Engineer: The target is glucosamine-6-phosphate deaminase from Bacillales.

Target sequence: MKIIKAANYENMSKRAADLVYRELKEKQIQVLGLATGGTPIGFYQEIIKEIQRDSLSLDWLYTVNLDEYIGLSPDHRNSYHAYMKKHFFQYVDIPLEQQLLPDGMSADPDKEAKRYEKLVEELGVDLQILGLGQNGHIGFNEPGSSFKGKTSVVDLAPSTIDANARFFEAEEEVPKQAITMGIATIMRSRKIILLASGAEKAEALKEVITGEVTEKIPGTILQQHLDITIIADKEALSLVE

Starting minibinder: SLEAERARLKYIQRKIRAGLVKVRAKIIYTVHNNEHDDPDAEKTLEKLRKELRKLKAARGKVIGLIREVEALMAAQ

Structure prediction before any mutation:
């Protein structure tokens, strides 16, 4: 476990972008696992600057995302398909067929989850970018998720549904489920970079770094990964030193 | 010269990268069209896994050789 202490969110984002950009430029990775949410936005902004500055083509790169909401089309502004287009894909030349996410509109979400699991397994993720939830979740693997879990349909936590409600016109439009890569799926990645920023992450990150490995705090499994780098700012590391 | 060797290794690297893109495209196609766990699809995936492993090993070797040449060039 390697820990990189950043001065702030912007520095964390820059440090992460520099590490990943080197992997891309040296062609050391071919399948890149991507995350959504607020934490990686700065990382995307910084790595786009480096890619565009050097005019680096990514037409050889495959990307896989951790999850997608069930019931949202790729065109829906609140889908993770749309998030990735808004924050990353529109600025780079990764072919559409190489940009992989679960299909949230599948008529059979359990079958889609199995298909996506098989796909991720067969492609082989070289480098996975992760965020960390305040409760220690990774992807949508909430406290109590099995460490042996594969890609599956999960019910969203009530707090997640409530937090998302402000982005929809009607309550019935708010997603209640997602397809997410399981913890075992994530742990098969050759290399992992975990990003964490802000004081609200400090308790969870302390447990991830120094705590007991427990399904009650899913991110603690990362202690068992052979090649993990944690890039976190001073606030997120405030309880570790 | 070290410059000529680096250029040759970079060419080989590009060929391997194109092969990796093609193999993964075939994996995606095979998985997408395997609606009923077809044994022929699984045989195809096994062949593609073997090819993927070979290309990954070749990539690792070429990356290592490029690093060695670039280190020697930087020492000049």
């Amino acid at each position: 476990m390697k820990i990189i202490k950043a001065a702030n969110y912007e520095n964390m984002s820059k440090r992460a972008a520099d590490l990943v950009y080197r992997e891309l430029k040296e062609k050391q990775i071919q399948v890149l696992g991507l995350a959504t949410g607020g934490t990686p936005i700065g990382f995307y902004q910084e790595i786009i600057k480096e890619i565009q500055r050097d005019s680096l083509s990514l037409d050889w790169l495959y990307t896989v995302n951790l999850d997608e909401y069930i019931g949202l089309s790729p065109d829906h502004r609140n889908s993770y398909h749309a998030y990735m287009k808004k924050h990353f894909f529109q600025y780079v030349d990764i072919p559409l067929e190489q940009q992989l996410l679960p299909d949230g509109m599948s008529a059979d979400p359990d079958k889609e989850a199995k298909r996506y699991e098989k796909l991720v397994e067969e492609l082989g993720v070289d480098l996975q970018i992760l965020g960390l939830g305040q409760n220690g979740h990774i992807g949508f693997n909430e406290p109590g998720s099995s460490f042996k879990g594969k890609t599956s349909v999960v019910d969203l936590a009530p707090s997640t549904i409530d937090a998302n409600a402000r982005f929809f016109e009607a309550e019935e439009e708010v997603p209640k489920q997602a397809i997410t890569m399981g913890i075992a799926t994530i742990m098969r990645s050759r290399k992992i970079i975990l990003l964490a920023s802000g004081a609200e992450k400090a308790e969870a990150l302390k447990e991830v770094i120094t705590g007991e490995v427990t399904e009650k705090i899913p991110g603690t499994i990362l202690q068992q990964h052979l090649d993990i780098t944690i890039i976190a700012d001073k606030e997120a590391l405030s309880l570790v030193e | 010269s070290l410059e000529a060797e680096r250029a040759r290794l970079k060419y080989i690297q590009r060929k391997i990268r194109a092969g990796l893109v093609k193999v993964r495209a075939k994996i995606i196609y095979t998985v997408h069209n395997n609606e009923h766990d077809d044994p022929d699809a699984e045989k195809t995936l096994e062949k593609l896994r073997k090819e993927l492993r070979k290309l990954k090993a070749a990539r690792g070797k070429v990356i290592g050789l490029i690093r060695e040449v670039e280190a020697l060039m930087a020492a000049q």

Analyst: All structures and effects here are computed predictions, not measurements.

Engineer: What does I28→K do to the binder?

Analyst: Predicted affinity is much lower. I28, on the binder's first helix, rests against target Y62, L100, L119 and L123. With lysine, no reliable complex is predicted, probably because burying a charge in that hydrophobic patch is costly.

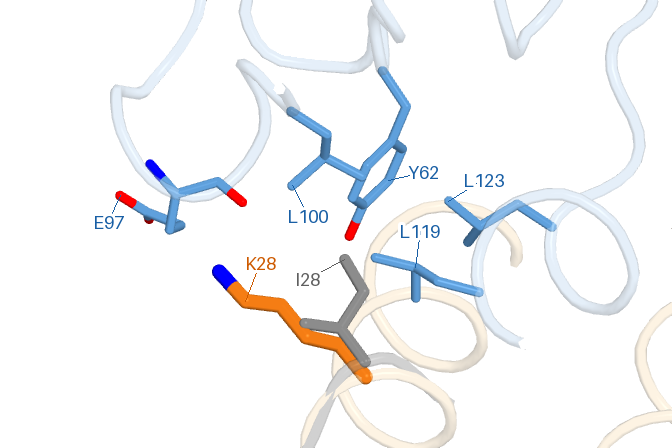
I28→K overlaid on the parent pose, with the old side chain gray, the new one orange, and target Y62, L100, L119 and L123 blue. Only one of the repeated predictions is pictured each time, with dashes for its possible hydrogen bonds; the text goes by what most predictions agree on, which may be fewer bonds.

Engineer: And V31→H, a turn further along that helix?

Analyst: It is a far poorer predicted binder. Binder V31 lies against target K118 and L119, whereas the histidine candidate has no dependable placement. A larger, polar ring may fit badly against leucine and the hydrocarbon stem of lysine.

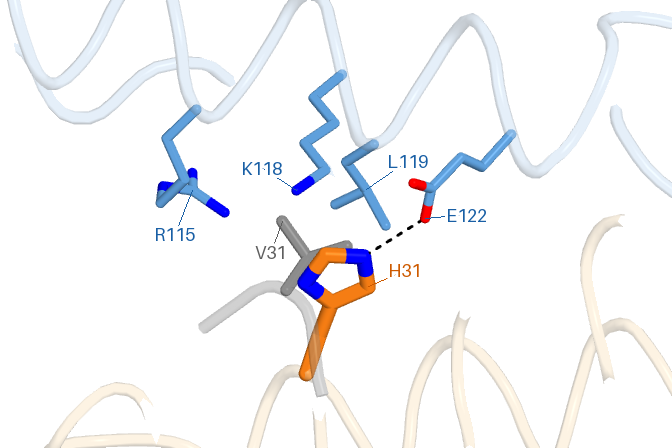
V31→H beside target R115, K118, L119 and E122.

Engineer: How about R17→V + L52→F, one on each helix?

Analyst: The pair strongly underperforms in silico, and the binder sits differently. Its R17 lay against target K27 and W60, while valine only grazes target Q28. Binder L52 brushed target E122 and L123, and phenylalanine finds no lasting contact. This candidate cannot separate the two effects.

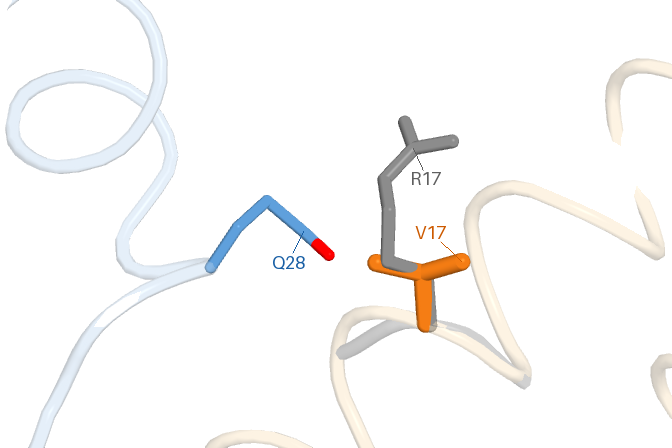
R17→V near target Q28, with the parent overlaid on the candidate's pose.

Engineer: What about E42→Y + K56→Q on the second helix?

Analyst: Together they are expected to reduce affinity greatly. Binder E42 loses its salt bridge to target K118, and binder K56 its faint contact with target L123. Neither replacement engages steadily. The lost charge pair is a plausible cause, though it is not isolated.

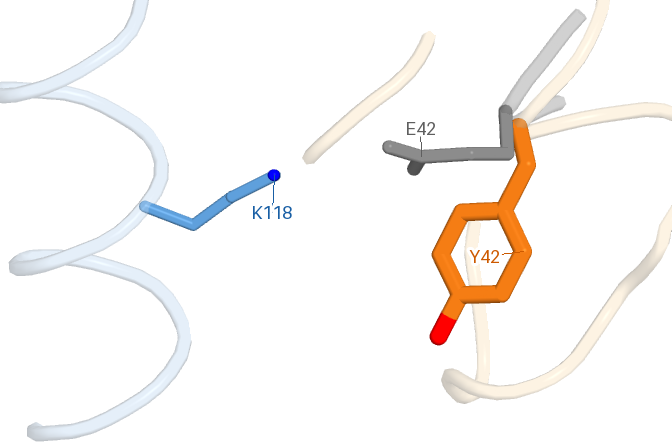
E42→Y beside target K118.

Engineer: And R49→M + K56→L on the same helix?

Analyst: Predicted affinity is far lower. Binder R49 formed a salt bridge with target E122, despite lying near the positive target K118, and binder K56 skimmed target L123. With both made hydrophobic, no convincing complex emerges. This edge may need a polar partner for target E122.

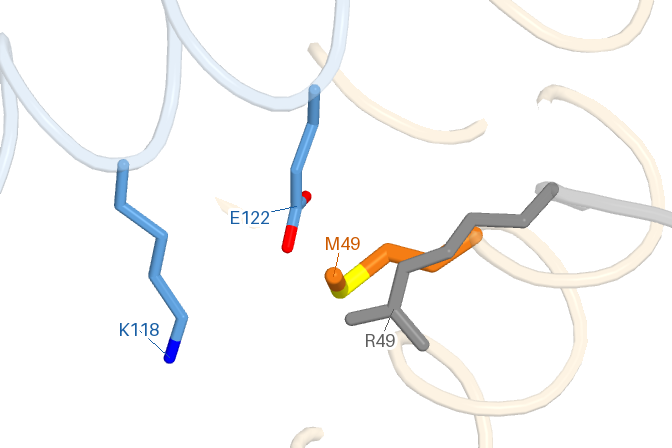
R49→M with target K118 and E122.

Engineer: What happens with E35→D + I63→Q?

Analyst: Predicted affinity is about the same. In the binder's loop, aspartate turns a marginal contact with target K111 into a salt bridge, perhaps too exposed to add much. On the second helix, position 63 goes from brushing target K27 and Q28 to brushing E26 and K27. The starting design remains the parent sequence.

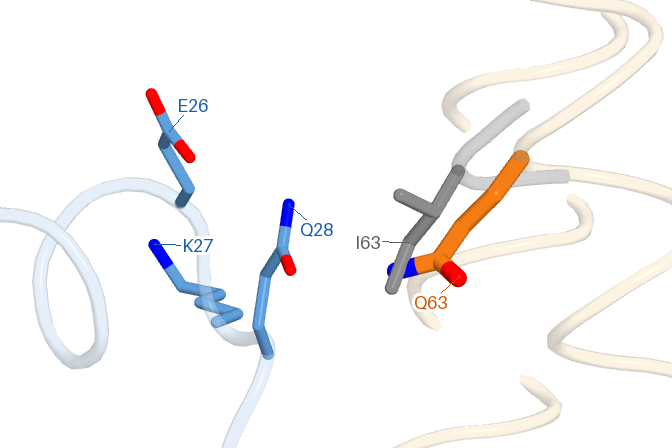
I63→Q near target E26, K27 and Q28.

Engineer: How does R24→Y on the first helix fare?

Analyst: It outperforms the parent sequence in silico and is carried forward. Arginine lay against target V31, Y62 and L123 and hydrogen-bonded to the L123 backbone. Tyrosine gives up that bond, keeps the packing and adds target Q30. An aromatic ring probably suits this largely hydrophobic surface better than a charge. Elsewhere, binder I27 takes over from I28 against target L123, and binder I63 settles against target Q28.

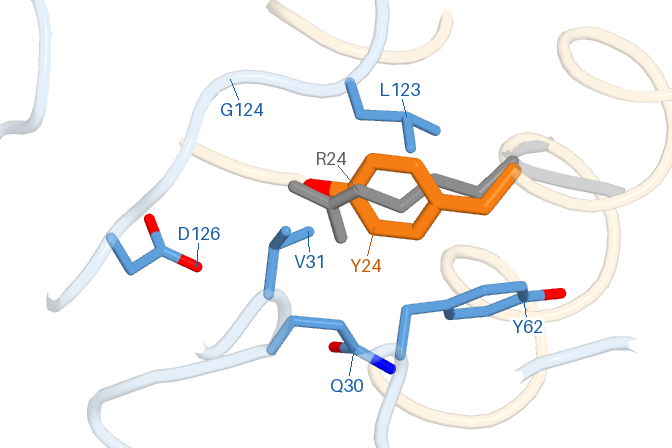
R24→Y among target Q30, V31, Y62 and L123.

Engineer: On that new parent, what does Q13→E + V31→A do?

Analyst: It gives a much poorer predicted binder. On the first helix, Q13 hydrogen-bonded to the backbone of target E26 and leaned on K27, which glutamate only grazes. Alanine at binder position 31 loses target L119 and scarcely reaches K118, while binder I28 trades target L100 for L123. Both ends of the helix seem to loosen, so either substitution could be responsible.

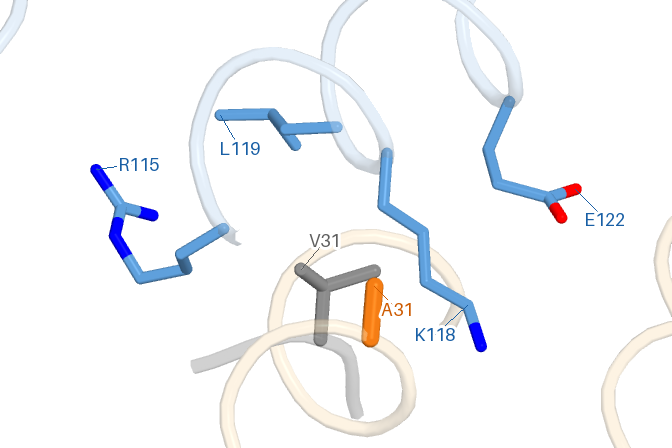
V31→A with target R115, K118, L119 and E122.

Engineer: And H32→T + H36→L, where the first helix meets the loop?

Analyst: Predicted affinity is higher, and both join the parent sequence. Binder H32 only skimmed target R115, whereas threonine hydrogen-bonds to it. Binder H36 had no stable contact, but leucine lies against target K114 and K118, presumably along their hydrocarbon stems. Either contact, or both, could supply the gain.

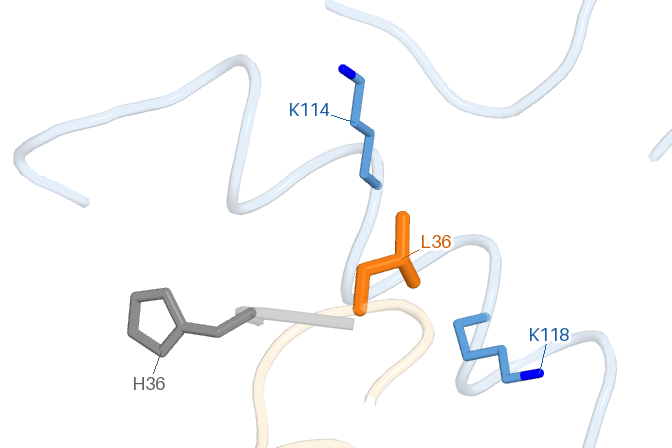
H36→L beside target K114 and K118, with the parent overlaid on the candidate's pose.

Engineer: What about V31→A + R49→N?

Analyst: That candidate underperforms by a wide margin in silico. The parent's V31 covered target K118 and L119, and its R49 paired with target E122. Now the binder cannot be placed reliably. Both replacements are shorter and may fail to reach those partners.

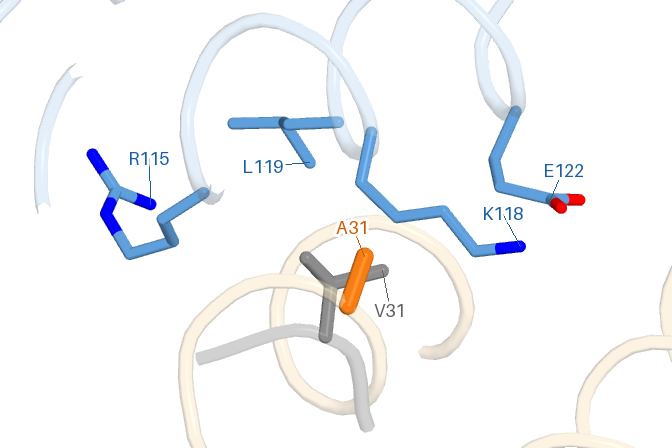
V31→A overlaid on the parent pose, near target R115, K118, L119 and E122.

Engineer: What does the charge reversal R67→E do?

Analyst: Expected affinity is essentially unchanged, and the parent keeps arginine. Binder R67, late in the second helix, forms a salt bridge with target E26, which glutamate merely brushes. Binder R17 also loses contact with target K27. The bridge appears dispensable.

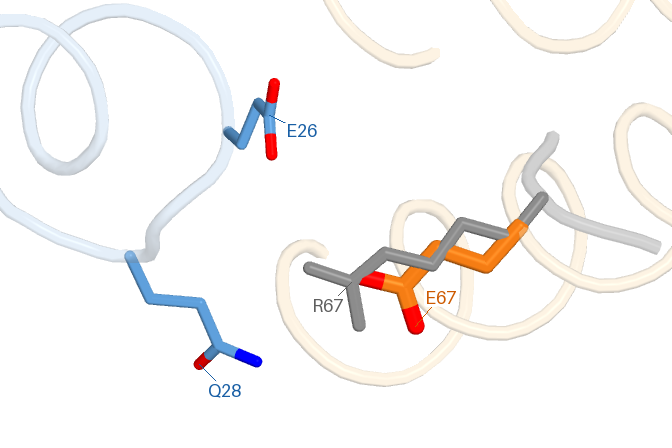
R67→E near target E26 and Q28.

Engineer: And L20→K + E42→D?

Analyst: They are expected to reduce affinity sharply. L20 on the binder's first helix rested on target Q30, and binder E42 paired with target K118. The candidate yields no trustworthy complex. Lysine brings charge to a packing position and aspartate shortens the acid's reach, and either might matter.

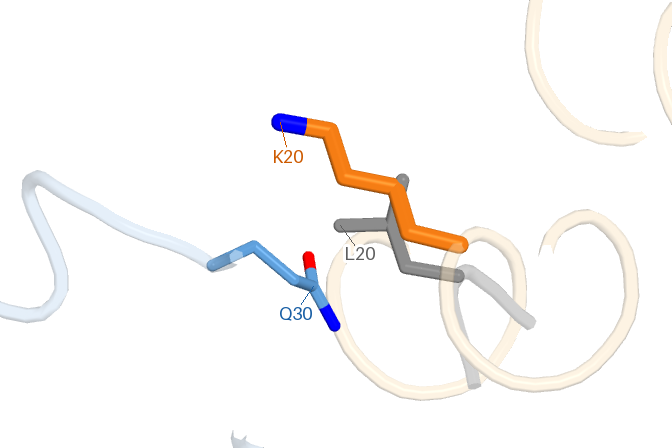
L20→K beside target Q30.

Engineer: How does V21→L + T32→S on the first helix compare?

Analyst: It is a poorer predicted binder. Binder V21 touched target W60 and made a backbone hydrogen bond to target Y62. Leucine touches both rings but lacks the bond, while serine preserves threonine's bond to target R115. Extra bulk may shift the helix, though that is not isolated. New links from binder K56 and R59 to target L123 and D126 do not make up the difference.

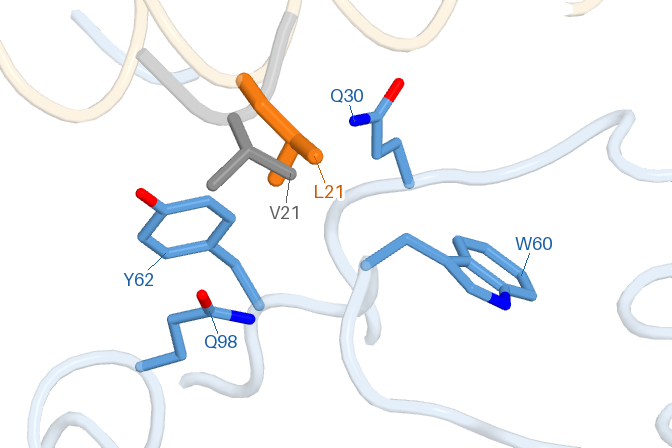
V21→L among target Q30, W60, Y62 and Q98.

Engineer: What about I27→N + L36→W?

Analyst: Predicted affinity is much lower. Binder I27 lay along target E122, which asparagine hardly reaches. In the loop, tryptophan meets target K114 and K118 just as leucine did. Lost hydrophobic packing on the first helix is the more visible explanation, but tryptophan's bulk could contribute.

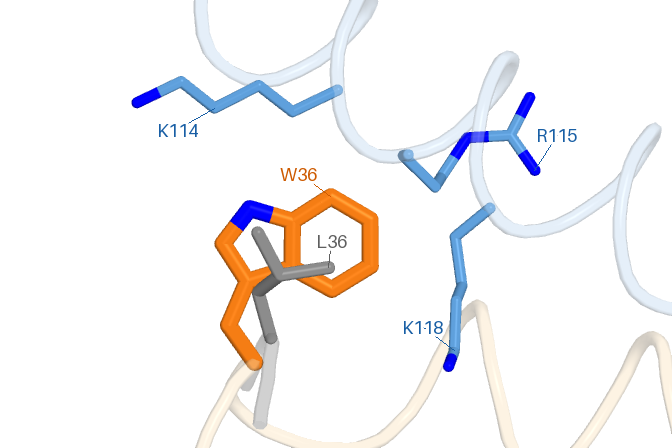
L36→W with target K114, R115 and K118.

Engineer: And V31→I + R49→Q?

Analyst: It performs about level with the parent sequence in silico, so neither is kept. Isoleucine retains target K118 and L119 and adds E122. Glutamine replaces the salt bridge to target E122 with hydrogen bonds to its side chain and backbone, while binder T32 loses its bond to target R115. A long, neutral donor seems acceptable at binder position 49, at least alongside isoleucine.

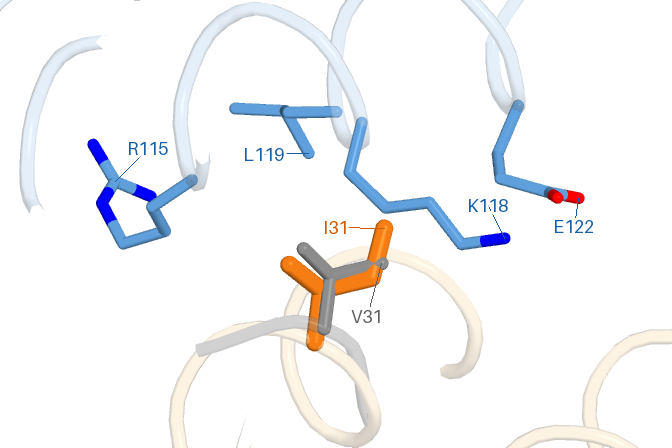
V31→I beside target R115, K118, L119 and E122.

Engineer: What does I28→P + V31→L do?

Analyst: A large reduction in affinity is expected. Binder I28 covered target Y62, L100 and L119, and binder V31 covered target K118 and L119. The binder now sits differently, and neither replacement holds a contact. Proline probably distorts the first helix, although leucine's share is unknown.

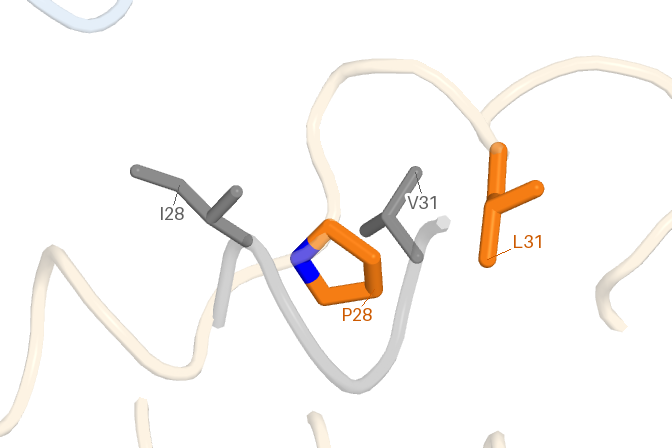
I28→P + V31→L, with the parent overlaid on the candidate's pose.

Engineer: And R17→V + R59→N?

Analyst: This pair is expected to enhance affinity, and both are kept. Valine preserves the packing against target K27 and W60 without placing a positive charge beside that lysine. On the second helix, asparagine exchanges arginine's contacts with target Q28 for a hydrogen bond to the target K27 backbone. Binder Q13 regains target E26 and K27, and binder K56 bonds to target Q30. Relief of repulsion may help, but neither substitution is isolated. The earlier loss with R17→V therefore probably reflects L52→F or the different parent.

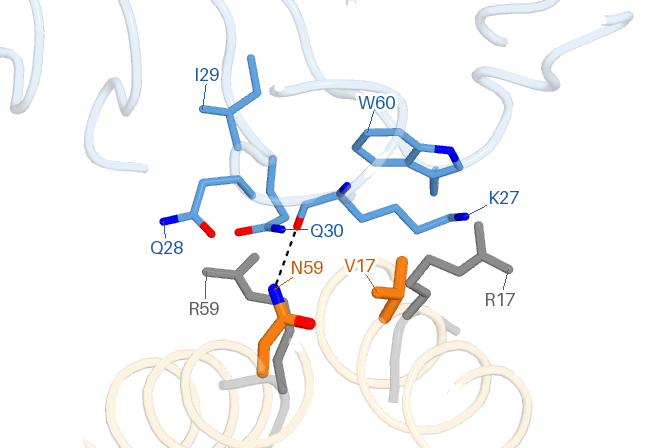
R17→V + R59→N with target K27, Q28, Q30 and W60.

Engineer: Which design is best overall?

Analyst: The one carrying R17→V + R24→Y + H32→T + H36→L + R59→N. It is a far better predicted binder than the start, with a confidently modelled interface.

Its sequence: SLEAERARLKYIQRKIVAGLVKVYAKIIYTVTNNELDDPDAEKTLEKLRKELRKLKAANGKVIGLIREVEALMAAQ

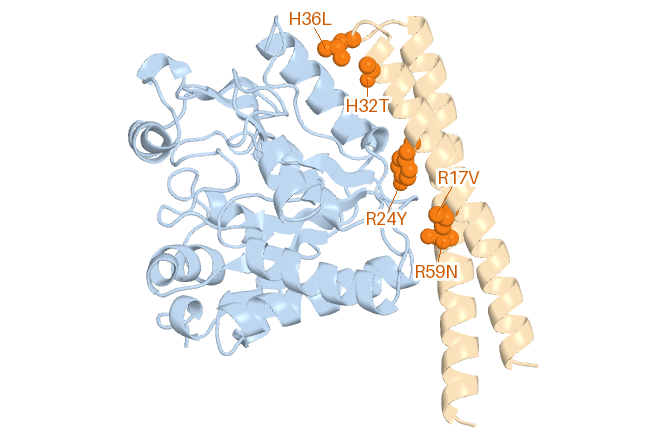
The whole final complex, with the target pale blue, the binder pale orange and side chains that differ from the start as orange spheres.

Engineer: So what does this target want from a binder?

Analyst: The predictions favor an uncharged, largely hydrophobic face on the first helix. Binder Y24 and I28 cover the patch formed by target V31, Y62, L100, L119 and L123, and binder position 31 suits valine or possibly isoleucine. Those three positions have support from single substitutions. Paired changes suggest keeping aliphatic side chains at binder 17, 20, 21 and 27, a small hydrogen-bonding one at 32, and leucine at 36 against the target's lysine stems.

On the second helix, they favor polar partners: glutamate at 42 for target K118, arginine or perhaps glutamine at 49 for target E122, and asparagine at 59 for the target backbone. Binder positions 35, 63 and 67 look more tolerant. The predictions argue against charge or proline at binder 28, histidine or alanine at 31, and giving up the polar contacts with target K118 and E122.